Substitutions in an antibody Fv against an ACT domain protein

The target is an ACT domain-containing protein from Brassicaceae: MSFLGEMGNYSERSSSLLPKLSIYSRDSTIEMNLIMDLNMKRVMLHELVSVFEEEGAQVINANLQNLNDRMIIYTIVGQAIICRIGIDPSRIEERVRDLIF

The starting Fv, with heavy (HC) and light (LC) chains each numbered sequentially, is: VH: EVQLQESGPGLVKPSETLSLTCTVSGDSVSEYRWNWIRQPPGRALEWMGYISYSGKTYYSLSLRSRITISRDTSKNQYSLRLSSVTAADTAMYYCALKVLKNSGLDYWGQGTTVTVSS VL: DIVLTQSPSSLSASVGDRVTITCRASESLIKKGNNYLHWFQQKPGKAPKLLIYLADSLQSGVPSRFSGSGSGTDFTLTISSLQPEDFATYYCQQSKSDLYTFGQGTKLEIK

Every structure and binding outcome here comes from computation, and none from measurement.

Predict the direction in which HC Tyr53Glu with HC Val99Ile shifts affinity.

Result: Downward; predicted affinity drops. Tyr53, in CDR-H2, lies against target Arg97 and Phe101 and hydrogen-bonds to target Asp98, while Val99, in CDR-H3, only grazes the target. The variant has no reliable modelled pose. Replacing a ring with a negative charge near Asp98 may be the cause, though Ile99 could contribute.

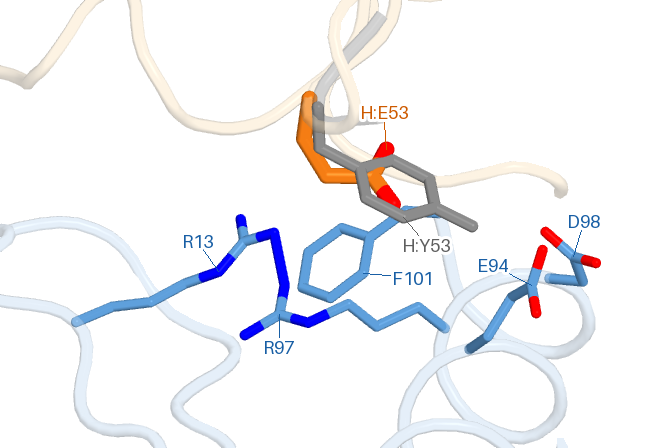
HC Tyr53Glu near target Arg97, Asp98 and Phe101, with the old side chain gray, the new one orange and target residues blue. Each close-up shows one of several predicted models, with close polar atoms joined by dashes; the discussion ignores those that don't recur across predictions.

Could HC Tyr32Phe with LC Asp56Thr cost the binder some of its grip?

Result: No, the predicted grip stays about the same. In CDR-H1, Phe32 keeps tyrosine's contact with target Phe101 and adds target Leu17. In CDR-L2, Thr56 gives up a salt bridge to target Lys41. Either both changes matter little or they offset each other, and neither is kept.

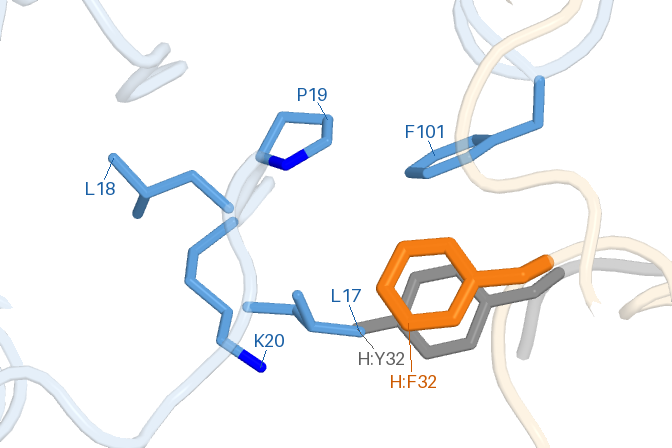
HC Tyr32Phe with target Leu17, Pro19 and Phe101.

What happens to binding if we go with HC Val99Pro and HC Lys101Gly?

Result: Predicted binding gets weaker. In the parent sequence, Lys101 of CDR-H3 rests on target Phe101 and hydrogen-bonds to the backbone of target Asp98 and Ile100. The variant cannot be placed with confidence. Glycine removes a side chain and proline constrains the backbone, so either could disturb this loop.

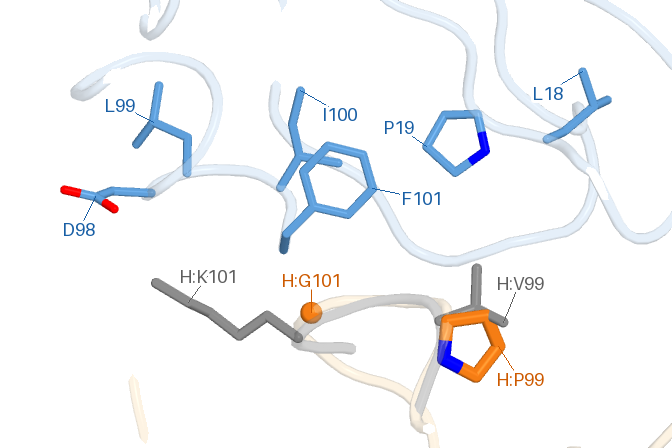
HC Val99Pro and Lys101Gly, laid onto the parent's pose, near target Leu18, Asp98, Ile100 and Phe101.

Say whether LC Leu54Phe raises binding.

Result: It doesn't; it lowers predicted binding. Leu54, in CDR-L2, sits against target Lys41, and with phenylalanine no dependable pose emerges. Both side chains are hydrophobic, so the ring's bulk or shape is the likelier problem.

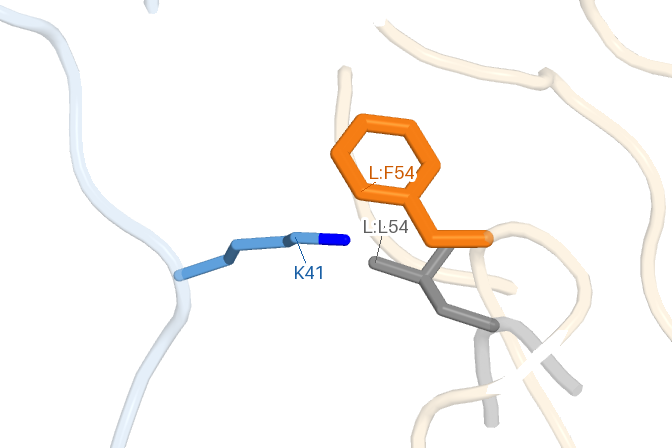
LC Leu54Phe beside target Lys41.

Would HC Tyr107Glu make the binder better?

Result: Probably, yes; predicted binding improves, and this becomes the parent sequence. Neither residue at this CDR-H3 position touches the target steadily. Elsewhere, HC Asp27 moves from target Leu17 to Leu18, which HC Tyr32 and Val99 also now pack against. The benefit may be indirect, as no contact of Glu107 explains it.

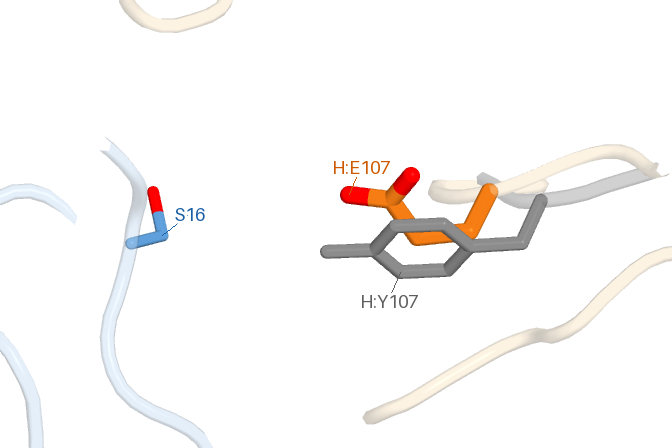
HC Tyr107Glu near target Ser16.

Is the variant with HC Tyr53Phe and LC Ser57Asp expected to bind less or more avidly than the parent sequence?

Result: More avidly, by prediction, and both substitutions carry forward. Phe53 loses the hydrogen bonds to target Asp98 but packs against it, along with Arg97 and Phe101 on the same face. In CDR-L2, Asp57 turns a glancing contact with target Lys41 into a salt bridge. The hydroxyl looks dispensable, although the gain cannot be assigned to either substitution alone.

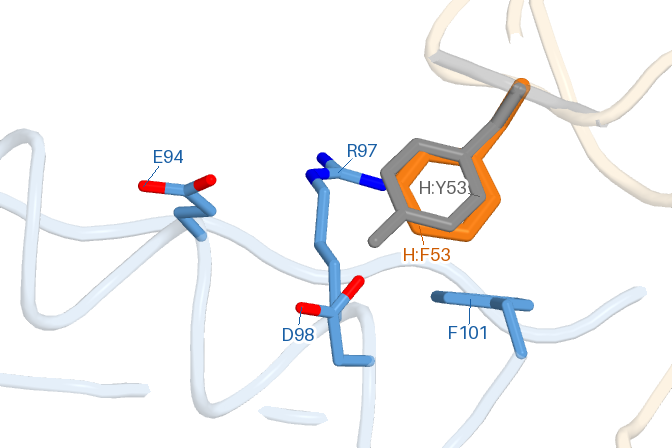
HC Tyr53Phe with target Arg97, Asp98 and Phe101.

Predict the direction in which HC Tyr32Lys shifts affinity.

Result: Downward; predicted affinity drops sharply. Tyr32 contacts target Leu18 and Phe101 and hydrogen-bonds to the backbone of target Pro19. With lysine, the model finds no convincing pose. A flexible, charged chain probably suits this largely nonpolar spot much less than a broad ring does.

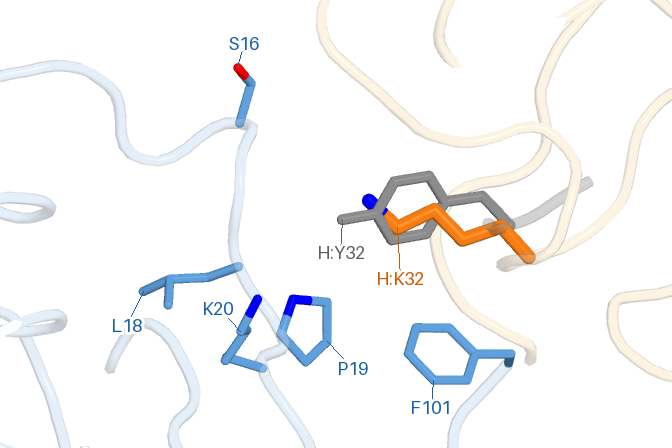
HC Tyr32Lys near target Leu18, Pro19, Lys20 and Phe101.

Could HC Glu31Leu with LC Leu54Ile cost the binder some of its grip?

Result: Yes, the predicted grip loosens greatly, and the pose becomes uncertain. Leucine cannot replace the salt bridge from Glu31, in CDR-H1, to Arg97 on the target's helix. Isoleucine also changes the shape that meets target Lys41. Either could be responsible.

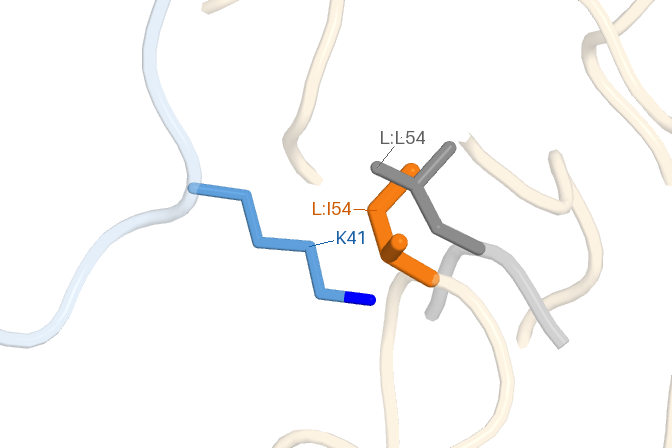
LC Leu54Ile beside target Lys41.

What happens to binding if we go with HC Phe53Arg and LC Leu54Lys?

Result: Predicted binding gets much weaker, with no trustworthy pose. Phe53 lies against target Arg97 and Leu54 against target Lys41, so each substitution trades nonpolar packing for a positive charge beside another. Repulsion is plausible at either site.

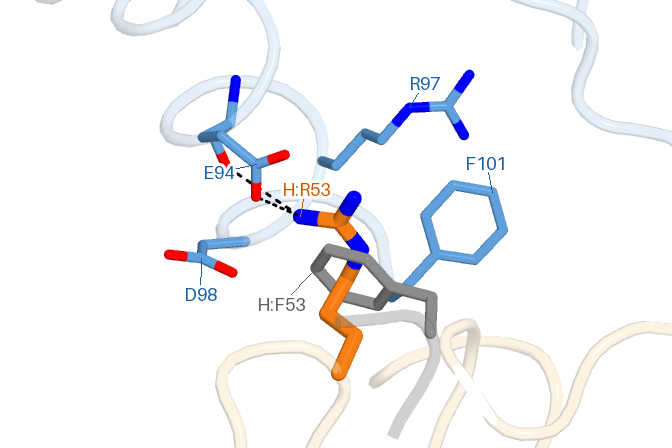
HC Phe53Arg near target Arg97, Asp98 and Phe101.

Say whether HC Phe53Tyr with HC Leu100Ser raises binding.

Result: It doesn't; it lowers predicted binding considerably. Tyr53 regains a hydrogen bond to target Asp98. In CDR-H3, Leu100 touches target Pro19, Met36, Met40, Ile100 and Phe101, whereas serine reaches only Pro19 and Phe101. The pose shifts, with HC contacts moving from target Leu18 to Leu17. Since earlier parents accommodate Tyr53, the lost hydrophobic bulk is the stronger suspect.

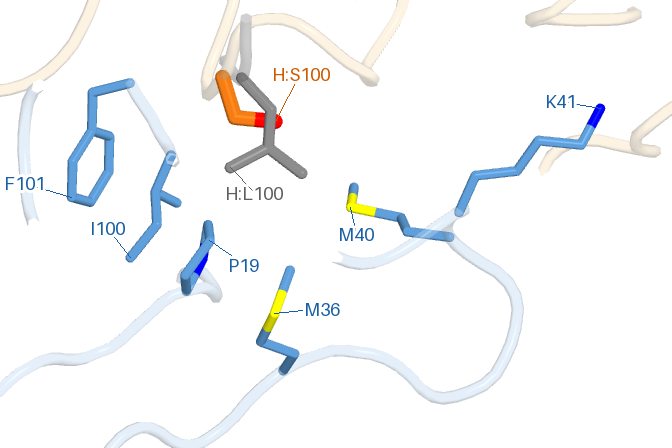
HC Leu100Ser with target Pro19, Met36, Met40, Ile100 and Phe101.

Would HC Val99Leu with HC Asn102Leu make the binder better?

Result: Probably, yes; predicted binding rises, and the pair joins the parent sequence. Leu99 keeps valine's contacts with target Leu18 and Pro19. Leu102, also in CDR-H3, meets target Arg42 and Met44, where asparagine met Lys41. The pose shifts, adding packing from HC Tyr32 and Lys101, while HC Leu100 loses target Met36 and LC Leu54 loses target Lys41. More nonpolar surface on the loop may help, but the two effects are not separated.

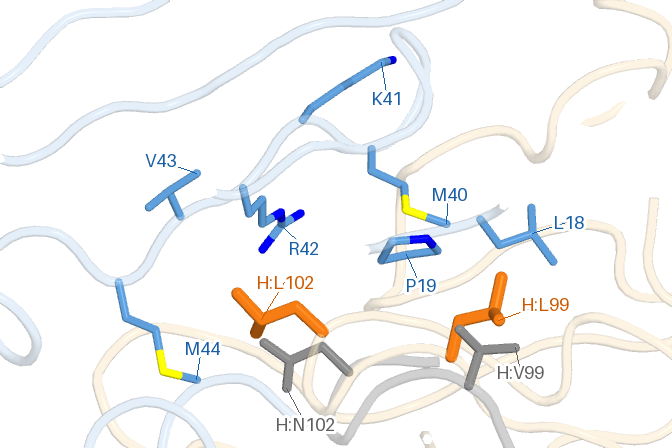
HC Val99Leu and Asn102Leu with target Leu18, Pro19, Lys41, Arg42 and Met44.

Is the variant with HC Leu99Phe and HC Leu100Asn expected to bind less or more avidly than the parent sequence?

Result: Far less avidly, by prediction. The two leucines cover target Leu18, Pro19, Met40 and Phe101, and their replacements yield no settled pose. Like serine, asparagine probably suits this hydrophobic patch poorly, though Phe99 may also crowd it.

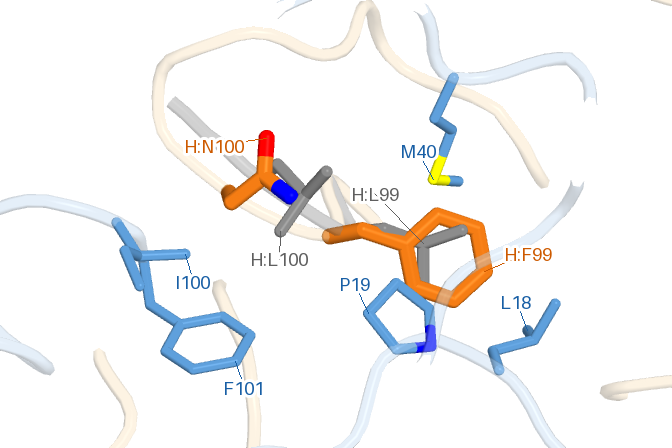
HC Leu99Phe and Leu100Asn, laid onto the parent's pose, near target Leu18, Pro19, Met40 and Phe101.

Predict the direction in which HC Leu100Met shifts affinity.

Result: Upward; predicted affinity rises, and Met100 is retained. It keeps target Pro19 and Met40 and exchanges Phe101 for Met36 and Ile100. A longer, flexible nonpolar chain seems to reach further into the patch. Meanwhile, HC Val2, Asp27 and Tyr32 engage target Leu17, and HC Leu99 leaves target Leu18 and Pro19.

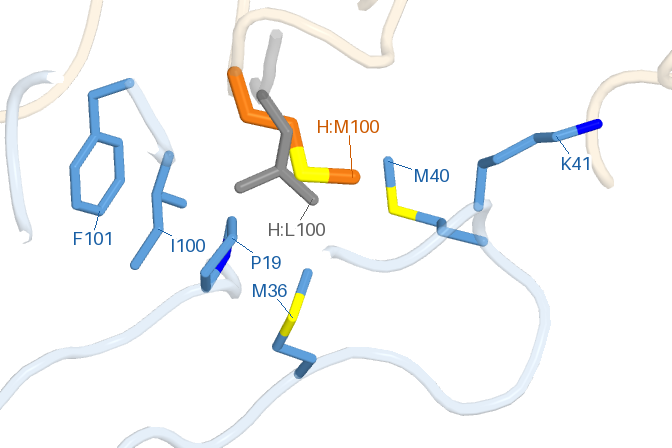
HC Leu100Met with target Pro19, Met36, Met40, Ile100 and Phe101.

Could HC Tyr32His cost the binder some of its grip?

Result: Yes, the predicted grip loosens greatly. Tyr32 now packs against target Leu17 and Phe101 and hydrogen-bonds to Lys20 and the backbone of Leu17 and Pro19. Histidine only skims this surface, and HC Asp27 and LC Tyr53 also lose hydrogen bonds to the target backbone. Given the earlier tolerance of phenylalanine, the site appears to need a larger, less polar ring than histidine's.

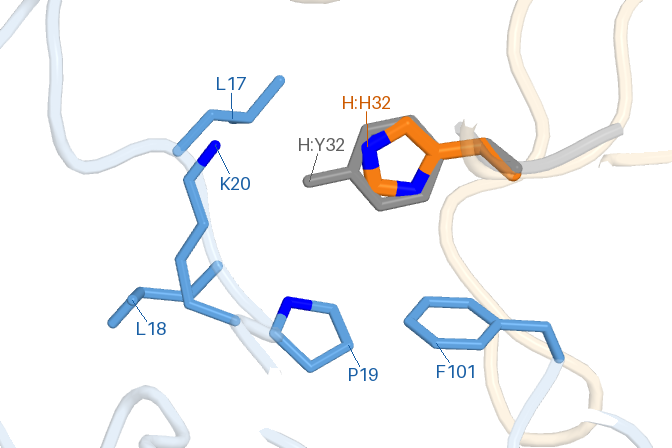
HC Tyr32His with target Leu17, Pro19, Lys20 and Phe101.

What happens to binding if we go with HC Phe53Asn and LC Asp57Gly?

Result: Predicted binding gets much weaker. Asn53 scarcely reaches target Arg97 and Phe101, where the ring packed, and Gly57 forfeits the salt bridge to target Lys41. Hydrogen bonds to the backbone of target Leu17 and Lys41 also disappear. Both substitutions remove contacts, so their shares of the loss are unknown.

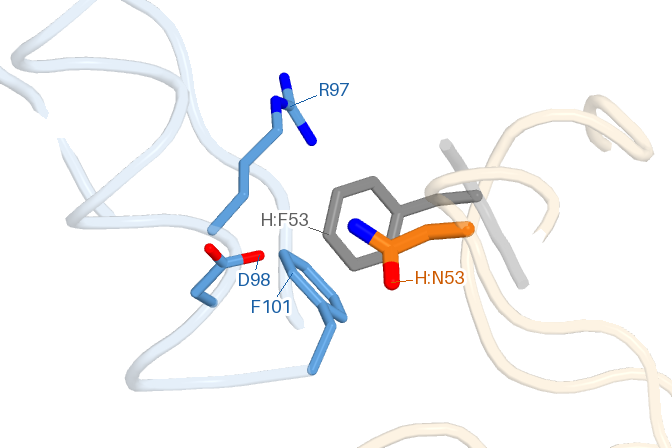
HC Phe53Asn with target Arg97, Asp98 and Phe101.

Say whether HC Leu99Thr raises binding.

Result: It doesn't; predicted binding is roughly flat, and Leu99 stays. Threonine keeps the contact with target Leu17 but loses Met40. HC Leu97 gains target Leu17 and HC Glu1 gains a backbone hydrogen bond with target Ser15, which may compensate.

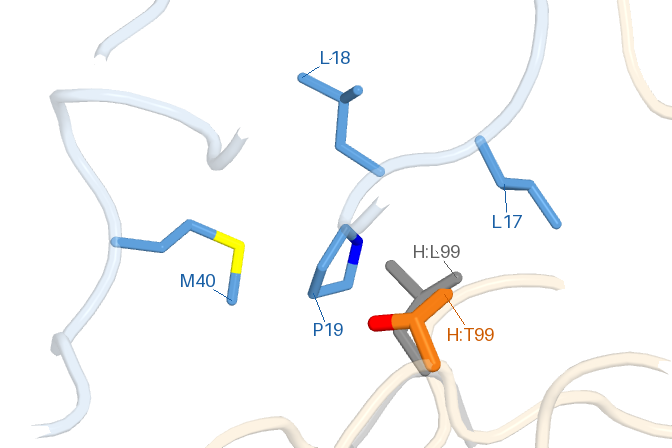
HC Leu99Thr with target Leu17 and Met40.

Would HC Glu107Tyr with LC Asn34His make the binder better?

Result: Probably, yes; predicted binding improves, and both are kept. Glu107 has no steady contact, whereas the restored tyrosine packs against target Leu17. In CDR-L1, His34 rests on target Lys41, which asparagine only brushed. Tyrosine may fit better now that the pose has moved, but His34 could equally account for the gain.

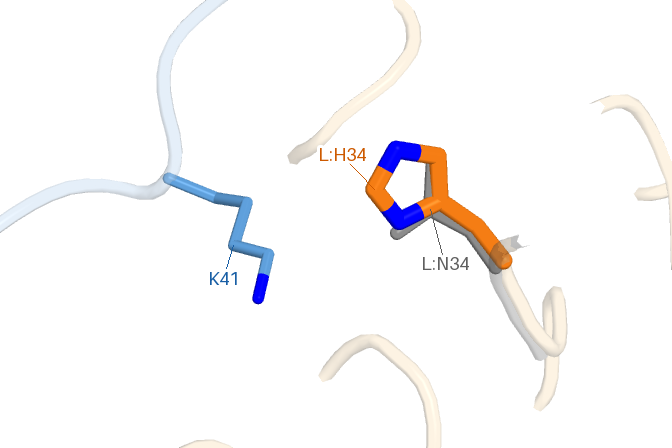
LC Asn34His beside target Lys41.

This last variant is the best overall, predicted to bind far better than the starting Fv. It differs from the start by HC Tyr53Phe, Val99Leu, Leu100Met and Asn102Leu, and LC Asn34His and Ser57Asp.

Its sequence is: VH: EVQLQESGPGLVKPSETLSLTCTVSGDSVSEYRWNWIRQPPGRALEWMGYISFSGKTYYSLSLRSRITISRDTSKNQYSLRLSSVTAADTAMYYCALKLMKLSGLDYWGQGTTVTVSS VL: DIVLTQSPSSLSASVGDRVTITCRASESLIKKGHNYLHWFQQKPGKAPKLLIYLADDLQSGVPSRFSGSGSGTDFTLTISSLQPEDFATYYCQQSKSDLYTFGQGTKLEIK

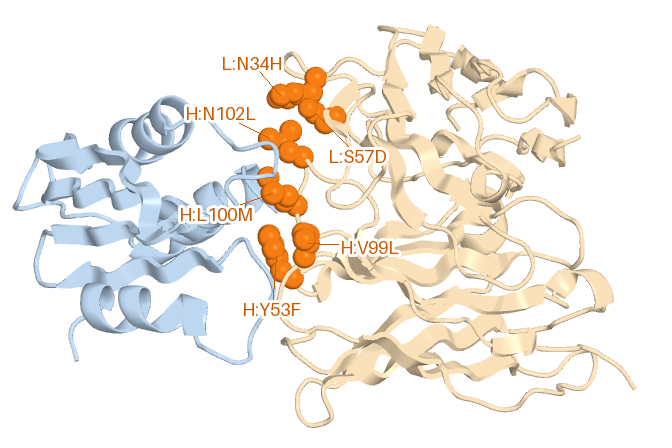
The final complex, with the target pale blue, the binder pale orange and side chains that differ from the start as orange spheres.

For this target, the predictions favor hydrophobic packing bordered by complementary charges. The clearest single-substitution evidence supports Met at HC 100, against target Pro19, Met36, Met40 and Ile100; a large aromatic at HC 32, against target Leu17 and Phe101; and Leu over Phe at LC 54, beside target Lys41. Paired substitutions support Phe at HC 53, against target Arg97 and Phe101, and Leu at HC 102, along target Lys41 to Val43. HC 99 accepts Leu or Thr, while the preference at HC 107 seems to depend on the rest of the design.

The favored models also pair HC Glu31 with target Arg97, surround target Lys41 with LC Asp57 and His34, and keep HC Lys101 bonded to the backbone of target Asp98 and Ile100. The predictions argue against Lys or His at HC 32. Less certainly, because these were tested only in pairs, they argue against small polar residues at HC 100, nonaromatic polar or charged residues at HC 53, Ile or Lys at LC 54, proline and glycine together in CDR-H3, and removing the acids at HC 31 and LC 57.